The target was protein ApaG: MNEWNTSSSQGPDSPAARSADVSSAISVSAETDYLPEQSLPQEQTYAFCYTITITNNSDQAVRLLARSWLITDADGETSVVEGEGVVGQTPEILPGASFTYTSGSVFKTPVGTMQGYYQLQNRQGEYLRAEIPVFRLAMPNILN

The starting design was a 64-residue minibinder: SIFEMSKKDFQFLLFYRLFQSKSGELKEMLKEAIRLVTKGNYEAFEKLYREYEKEAAEWEREHQ

Backbone model:
Amino acid sequence: MNEWNTSSSQGPDSPAARSADVSSAISVSAETDYLPEQSLPQEQTYAFCYTITITNNSDQAVRLLARSWLITDADGETSVVEGEGVVGQTPEILPGASFTYTSGSVFKTPVGTMQGYYQLQNRQGEYLRAEIPVFRLAMPNILN
Amino acid sequence: SIFEMSKKDFQFLLFYRLFQSKSGELKEMLKEAIRLVTKGNYEAFEKLYREYEKEAAEWEREHQ
Repeated sequence: MNEWNTSSSQGPDSPAARSADVSSAISVSAETDYLPEQSLPQEQTYAFCYTITITNNSDQAVRLLARSWLITDADGETSVVEGEGVVGQTPEILPGASFTYTSGSVFKTPVGTMQGYYQLQNRQGEYLRAEIPVFRLAMPNILN
Repeated sequence: SIFEMSKKDFQFLLFYRLFQSKSGELKEMLKEAIRLVTKGNYEAFEKLYREYEKEAAEWEREHQ
């Protein structure tokens, strides 16, 4: 019953851990919002959504294989979350195209960050990484 | 192990499905599943998630 990984899903054979060159031609952007209906501040649960857009500015098709997230809360506690695909998908992104998805995460603090990378593969079978620049998730009107 | 997914992996998937769902009943199941997994009530979460999967598959068959 307790087969859950409550800290991270990282492993030595994770697809996200494979050696890969960082691609400057695959760009990643993020937009966030606070989800009050999914949050309970008195129980230290703060929910956010984030919308990721991955844009292929190269001349080759790439397939999104895996992601690695570094998630940090306001107490400085970090977690690494790696896994295959995104939201159950391994989309192919053609030259000039974008892939967009929205997901969510629950933090124990009203402010935190997410960052990381996507692992991709081109037609030649080469592994590439697209960096996810750090973005902030924050409950609005935080008065500290 | 049956699951290679972490608590965070399930949160990511459940929120994605919540935002995609067109059924109010499935949405309510997903909201509760997110609450259960977030609080570490894994036994209750697993039972609800199995029920959700059955109901979601039935909804898909009825709506293609």

The site lay mainly on the target's β-strands, where hydrophobic L35, V81 and V106 shared a surface with charged R67 and the small residues S103, G104 and S105. The binder approached it chiefly through the first of its three helices. All structures and binding effects described here were computed, and none was measured.

## Step 1: G24E

Binder G24, in helix 2, had no lasting contact with the target. Swapped into the starting design, G24E did not alter predicted binding. The glutamate found no partner either, and the start remained the running best.

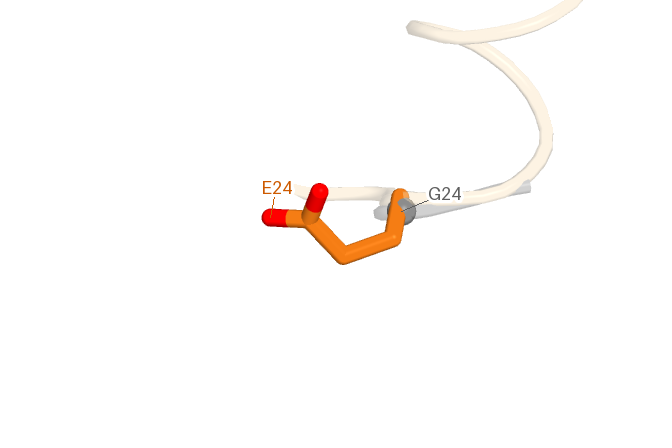
G24E, with no target residue near enough to draw; close-ups show old side chains in gray, new ones in orange and target residues in blue. In every panel, a dashed line is a polar contact in that particular model; the discussion ignores those that don't recur across predictions.

## Step 2: E4Q

E4, in the binder's opening loop, grazed target S9. Versus the running best, E4Q was predicted to bind about equally well and was not kept. Glutamine only brushed target E3 and N5, suggesting that charge mattered little here.

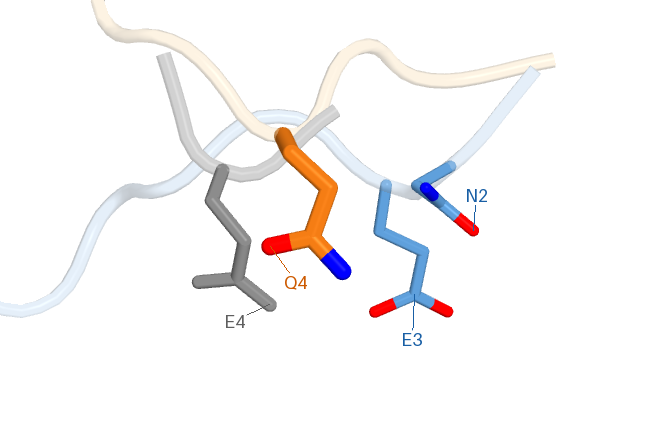
E4Q beside target N2 and E3.

## Step 3: E4D+F15W+F19V

Besides peripheral E4, this step changed two helix 1 phenylalanines. Binder F15 lay against target L35, Q38 and S103 through V106, and F19 against target L35, C49, T102 and S103. Per the model, the combination lowered affinity sharply, and it was dropped. The variant could not be placed reliably. Enlarging one ring and removing the other may have spoiled the fit, but no single mutation could be blamed.

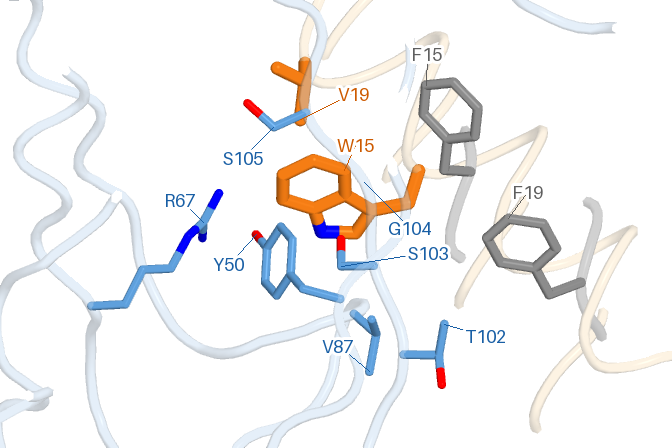
F15W and F19V with target Y50, R67, V87 and T102 through S105.

## Step 4: F15N

Here binder F15, covering target L35 and the strand around G104, changed alone. In the running best, F15N severely impaired predicted binding and was rejected. No dependable binding mode emerged. The small target residues probably offered a flat bed for a phenyl ring, which a short polar amide could not cover.

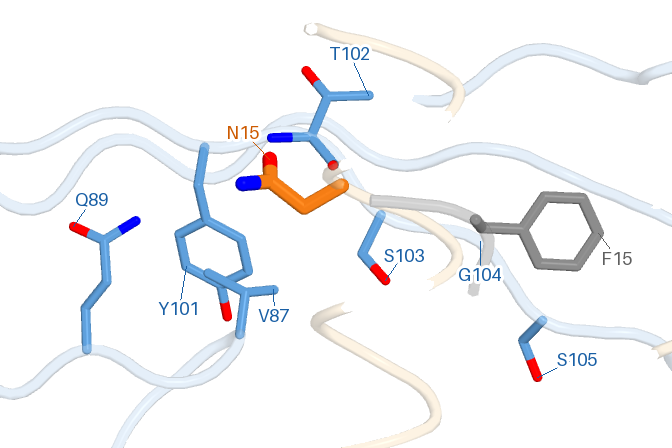
F15N laid onto the earlier design's pose, with target V87, Q89 and Y101 through S105.

## Step 5: D9E+F12E+K31Q

In binder helix 1, D9 formed a salt bridge with target R67 and a hydrogen bond with target S9. Binder F12 rested against target Y50, W69, I71, V81 and M114, its backbone bonded to S103. K31, in helix 2, skimmed target E37 and Q38. The variant was predicted to be a far stronger binder and became the running best.

Binder E12 kept the backbone hydrogen bond and paired with R67. E9 lay against target V81, Q31 grazed target Q38, and binder K8 gained contact with target S79. A carboxylate at 12 may have suited the neighboring arginine better than a ring did, although this step did not separate the mutations.

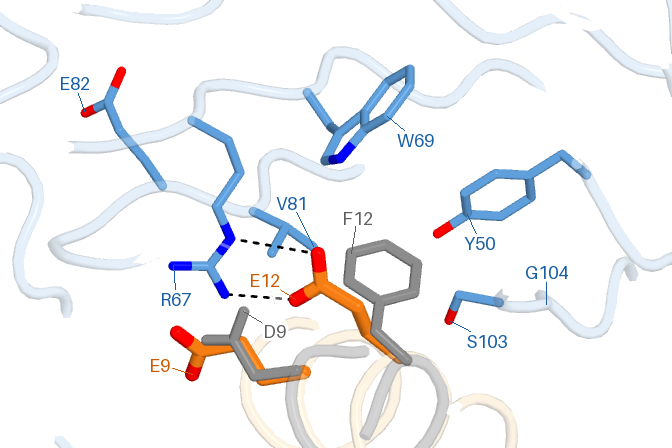
F12E and D9E amid target residues including Y50, R67, W69, V81 and S103.

## Step 6: S6A+Y42E+E43T

In the new running best, loop residue S6 and helix 3 residues Y42 and E43 made no persistent target contacts. Per the model, S6A+Y42E+E43T left affinity about the same, and it was set aside. The replacements also stayed free of the target. Binder E9 gained a salt bridge to target R67, without evident net benefit.

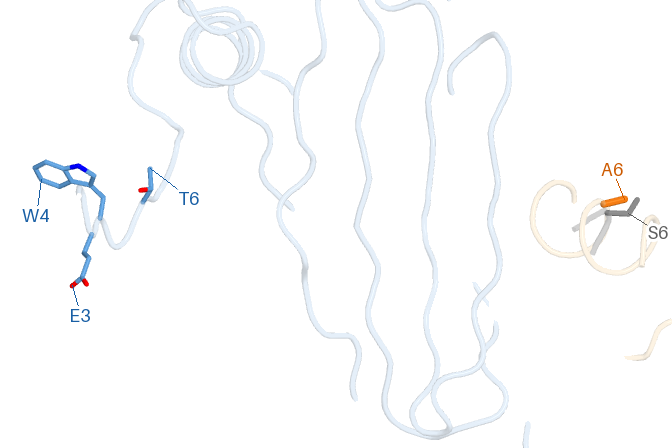
S6A near target E3, W4 and T6.

## Step 7: E43F

Binder E43, which had no regular partner on the target, was next changed alone. Swapped into the running best, E43F made little difference to computed binding and was not retained. The ring settled against nothing on the target, so it presumably buried no useful surface.

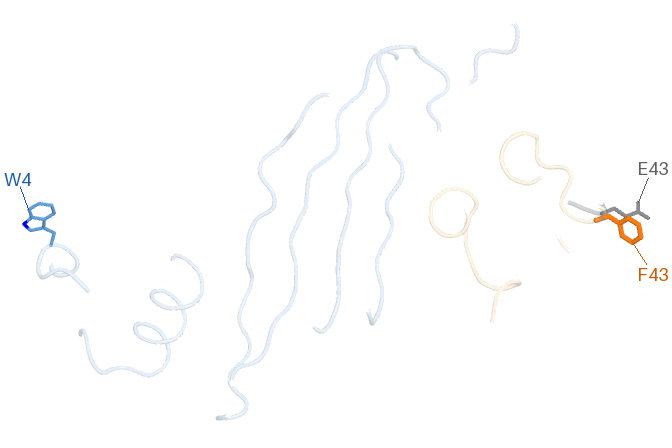
Binder mutation E43F with target W4.

## Step 8: M5N+E12S+Y42I

Binder M5, in the opening loop, and Y42 were unengaged, whereas E12 held target R67 and S103. Versus the running best, this variant was predicted to be weaker and was discarded. Binder N5 touched target V80 and hydrogen-bonded to its backbone, while I42 stayed free. S12 preserved the backbone bond to S103 but lost the salt bridge, the likeliest cost among these mutations.

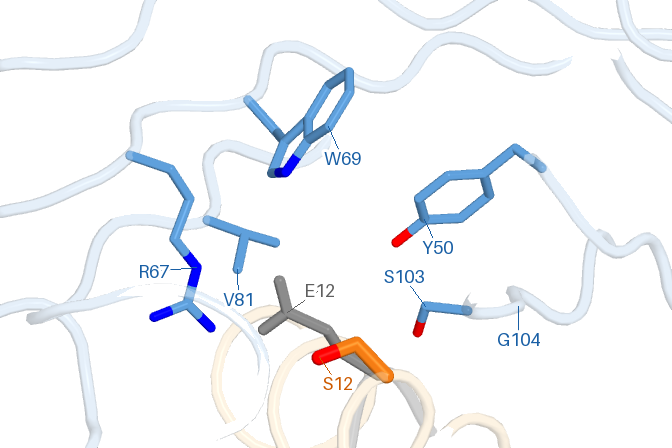
E12S with target Y50, R67, W69, V81, S103 and G104.

## Step 9: F10K

Binder F10, in helix 1, had touched target W4 at the start but no longer held a stable contact. Per the model, F10K boosted affinity, and it was carried forward. The lysine had no steady partner either, and binder K8 lost its packing against target I71, so the contacts did not explain the gain. Replacing an exposed hydrophobic ring with a soluble side chain was one possible cause.

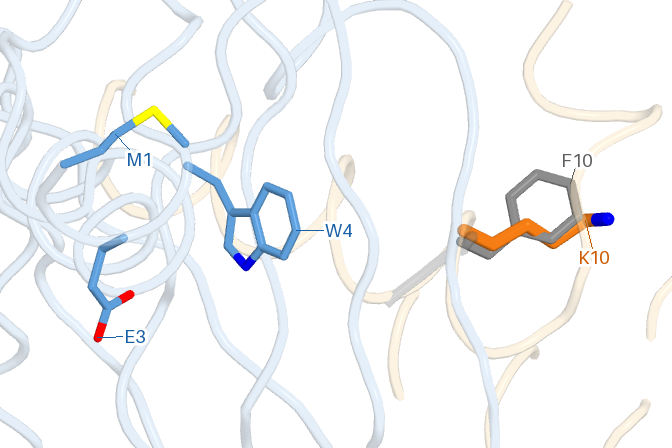
F10K near target M1, E3 and W4.

## Step 10: F19E

Binder F19 still sat against target L35, C49, T102 and S103. Introduced into the running best, F19E left predicted binding essentially unchanged and was not adopted. Glutamate retained only the contact with T102, suggesting that the ring contributed less than its footprint implied.

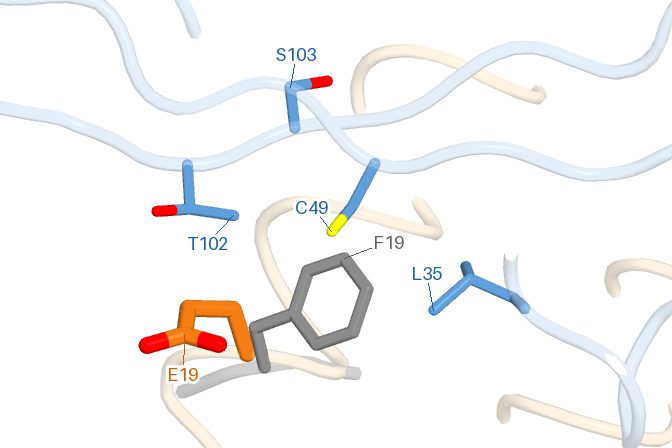
F19E with target L35, C49, T102 and S103.

## Step 11: E12D+L13P+F19L

Along binder helix 1, E12 paired with target R67, L13 lightly touched target V87, and F19 covered the patch around target C49. Against the running best, the variant was modelled as a much weaker binder and was rejected. It had no trustworthy placement. Proline, lacking a backbone NH, may have disrupted the helix, and the shorter aspartate may have reached R67 poorly, but neither effect was isolated.

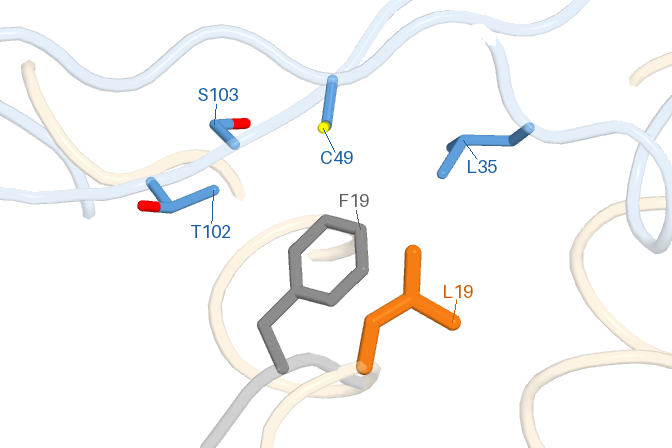
F19L laid onto the earlier design's pose, with target L35, C49, T102 and S103.

## Step 12: E12R

This mutation reversed the charge of binder E12, the salt-bridge partner of target R67. Per the model, E12R greatly lowered affinity, so glutamate stayed. The backbone bond to target S103 survived, but the new arginine sat close to R67, and binder K8 lost its hydrogen bond to target S105. Repulsion was the likely reason, consistent with the milder loss in the variant carrying neutral serine.

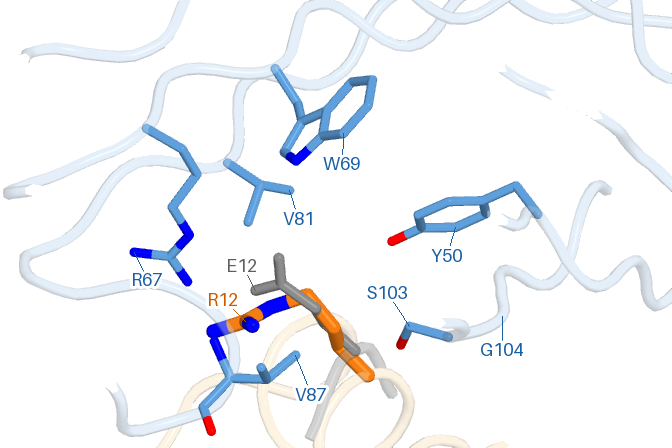
E12R amid target residues including Y50, R67, W69 and S103.

## Step 13: Q11I

Binder Q11, in helix 1, leaned on target V106. Swapped into the running best, Q11I did not appreciably alter predicted binding and was left out. Isoleucine met the same valine, so either side chain apparently supplied enough packing. Binder K8 again lost its bond to target S105, suggesting that this loss alone had not caused the drop with E12R.

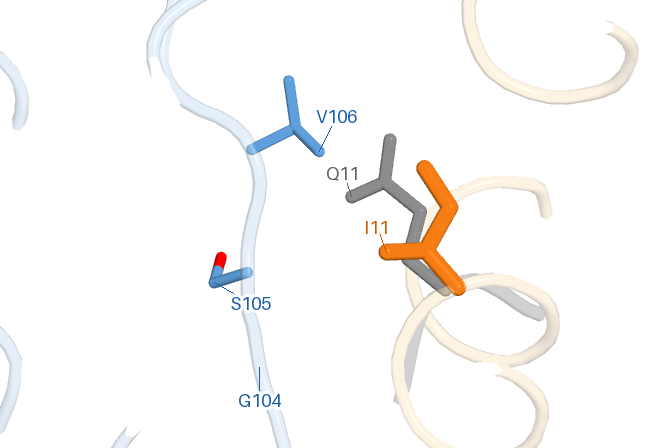
Q11I beside target G104, S105 and V106.

## Step 14: A57E

Binder A57 lay in helix 3, away from the target. Versus the running best, A57E was expected to be an equally good binder and was not taken up. The glutamate was probably too remote for its charge to matter.

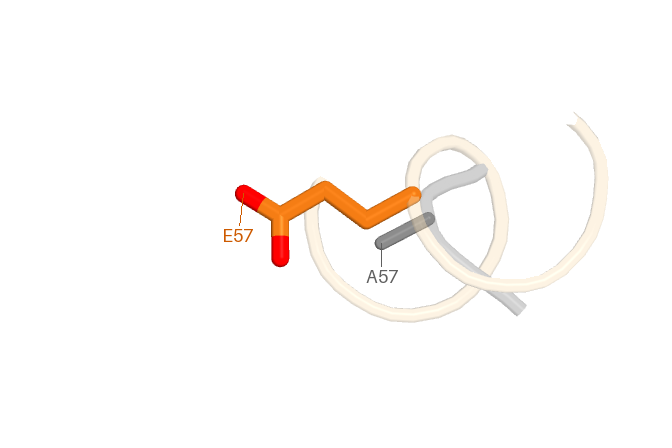
A57E, with no target residue close enough to show.

## Step 15: E9Y+L13Y+Q31H

In the running best, E9 now formed a salt bridge with target R67, L13 brushed target V87, and Q31 rested on target Q38. The modelled affinity of E9Y+L13Y+Q31H was about the same, and the running best stood. Binder Y9 lay against target R67 and V81, Y13 had no lasting contact, and H31 both touched and hydrogen-bonded to Q38. Binder K8 regained target I71. Either these contacts offset the lost salt bridge, or it was dispensable while E12 remained.

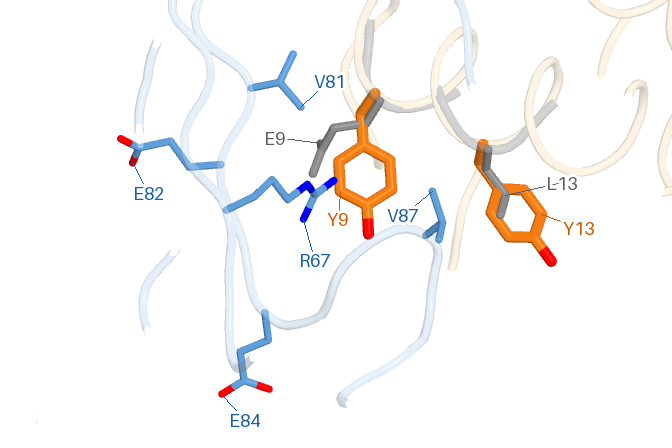
E9Y and L13Y with target R67, V81, E82, E84 and V87.

## Step 16: Q31N

Binder Q31, lying against target Q38, was shortened by a methylene. In the running best, Q31N had no clear effect on computed binding and was not kept. Asparagine exchanged the packing for a hydrogen bond to Q38, apparently an even trade.

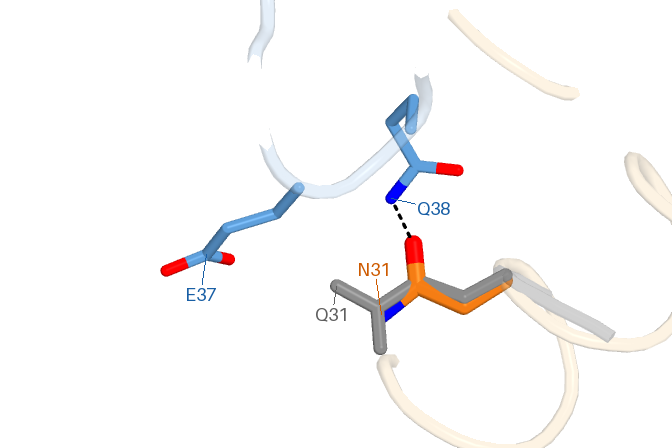
Q31N beside target E37 and Q38.

## What the predictions favored

The overall best came from step 9, carried D9E+F10K+F12E+K31Q, and was predicted to bind far better than the start, with a confidently modelled interface.

Its sequence was: SIFEMSKKEKQELLFYRLFQSKSGELKEMLQEAIRLVTKGNYEAFEKLYREYEKEAAEWEREHQ

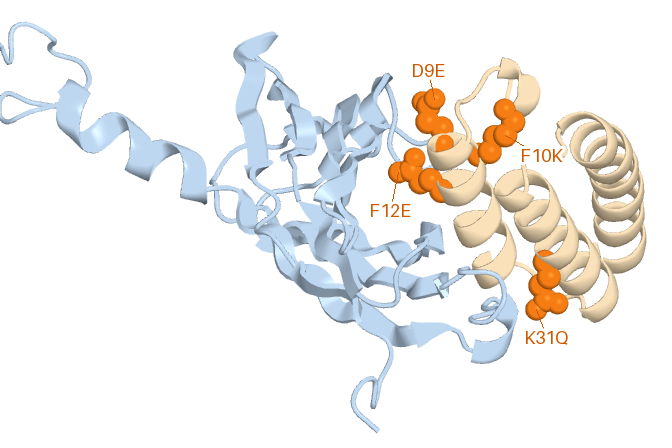
The final complex, with the target pale blue, the binder pale orange and side chains that differ from the start as orange spheres.

The predictions favored an unbroken first helix with two anchors. One was phenylalanine at binder position 15, lying over target L35 and S103 through V106. The other was glutamate at 12, pairing with target R67 while its backbone bonded to S103. Around them, binder K8 hydrogen-bonded to target S105 and the V106 backbone, Y16 met target V87 and Q89, and T38 touched target V106, though none of these was mutated.

Lysine was preferred to phenylalanine at binder position 10, despite making no steady contact. Positions 11, 19 and 31 tolerated isoleucine, glutamate and asparagine respectively, and 9 accepted tyrosine alongside other mutations. Single mutations at 4, 24, 43 and 57 offered no predicted gain. The clearest things to avoid were a positive charge at 12 and a small polar residue at 15. On the weaker evidence of combined mutations, the predictions also disfavored serine at 12, proline within helix 1, and tryptophan at 15 together with valine at 19.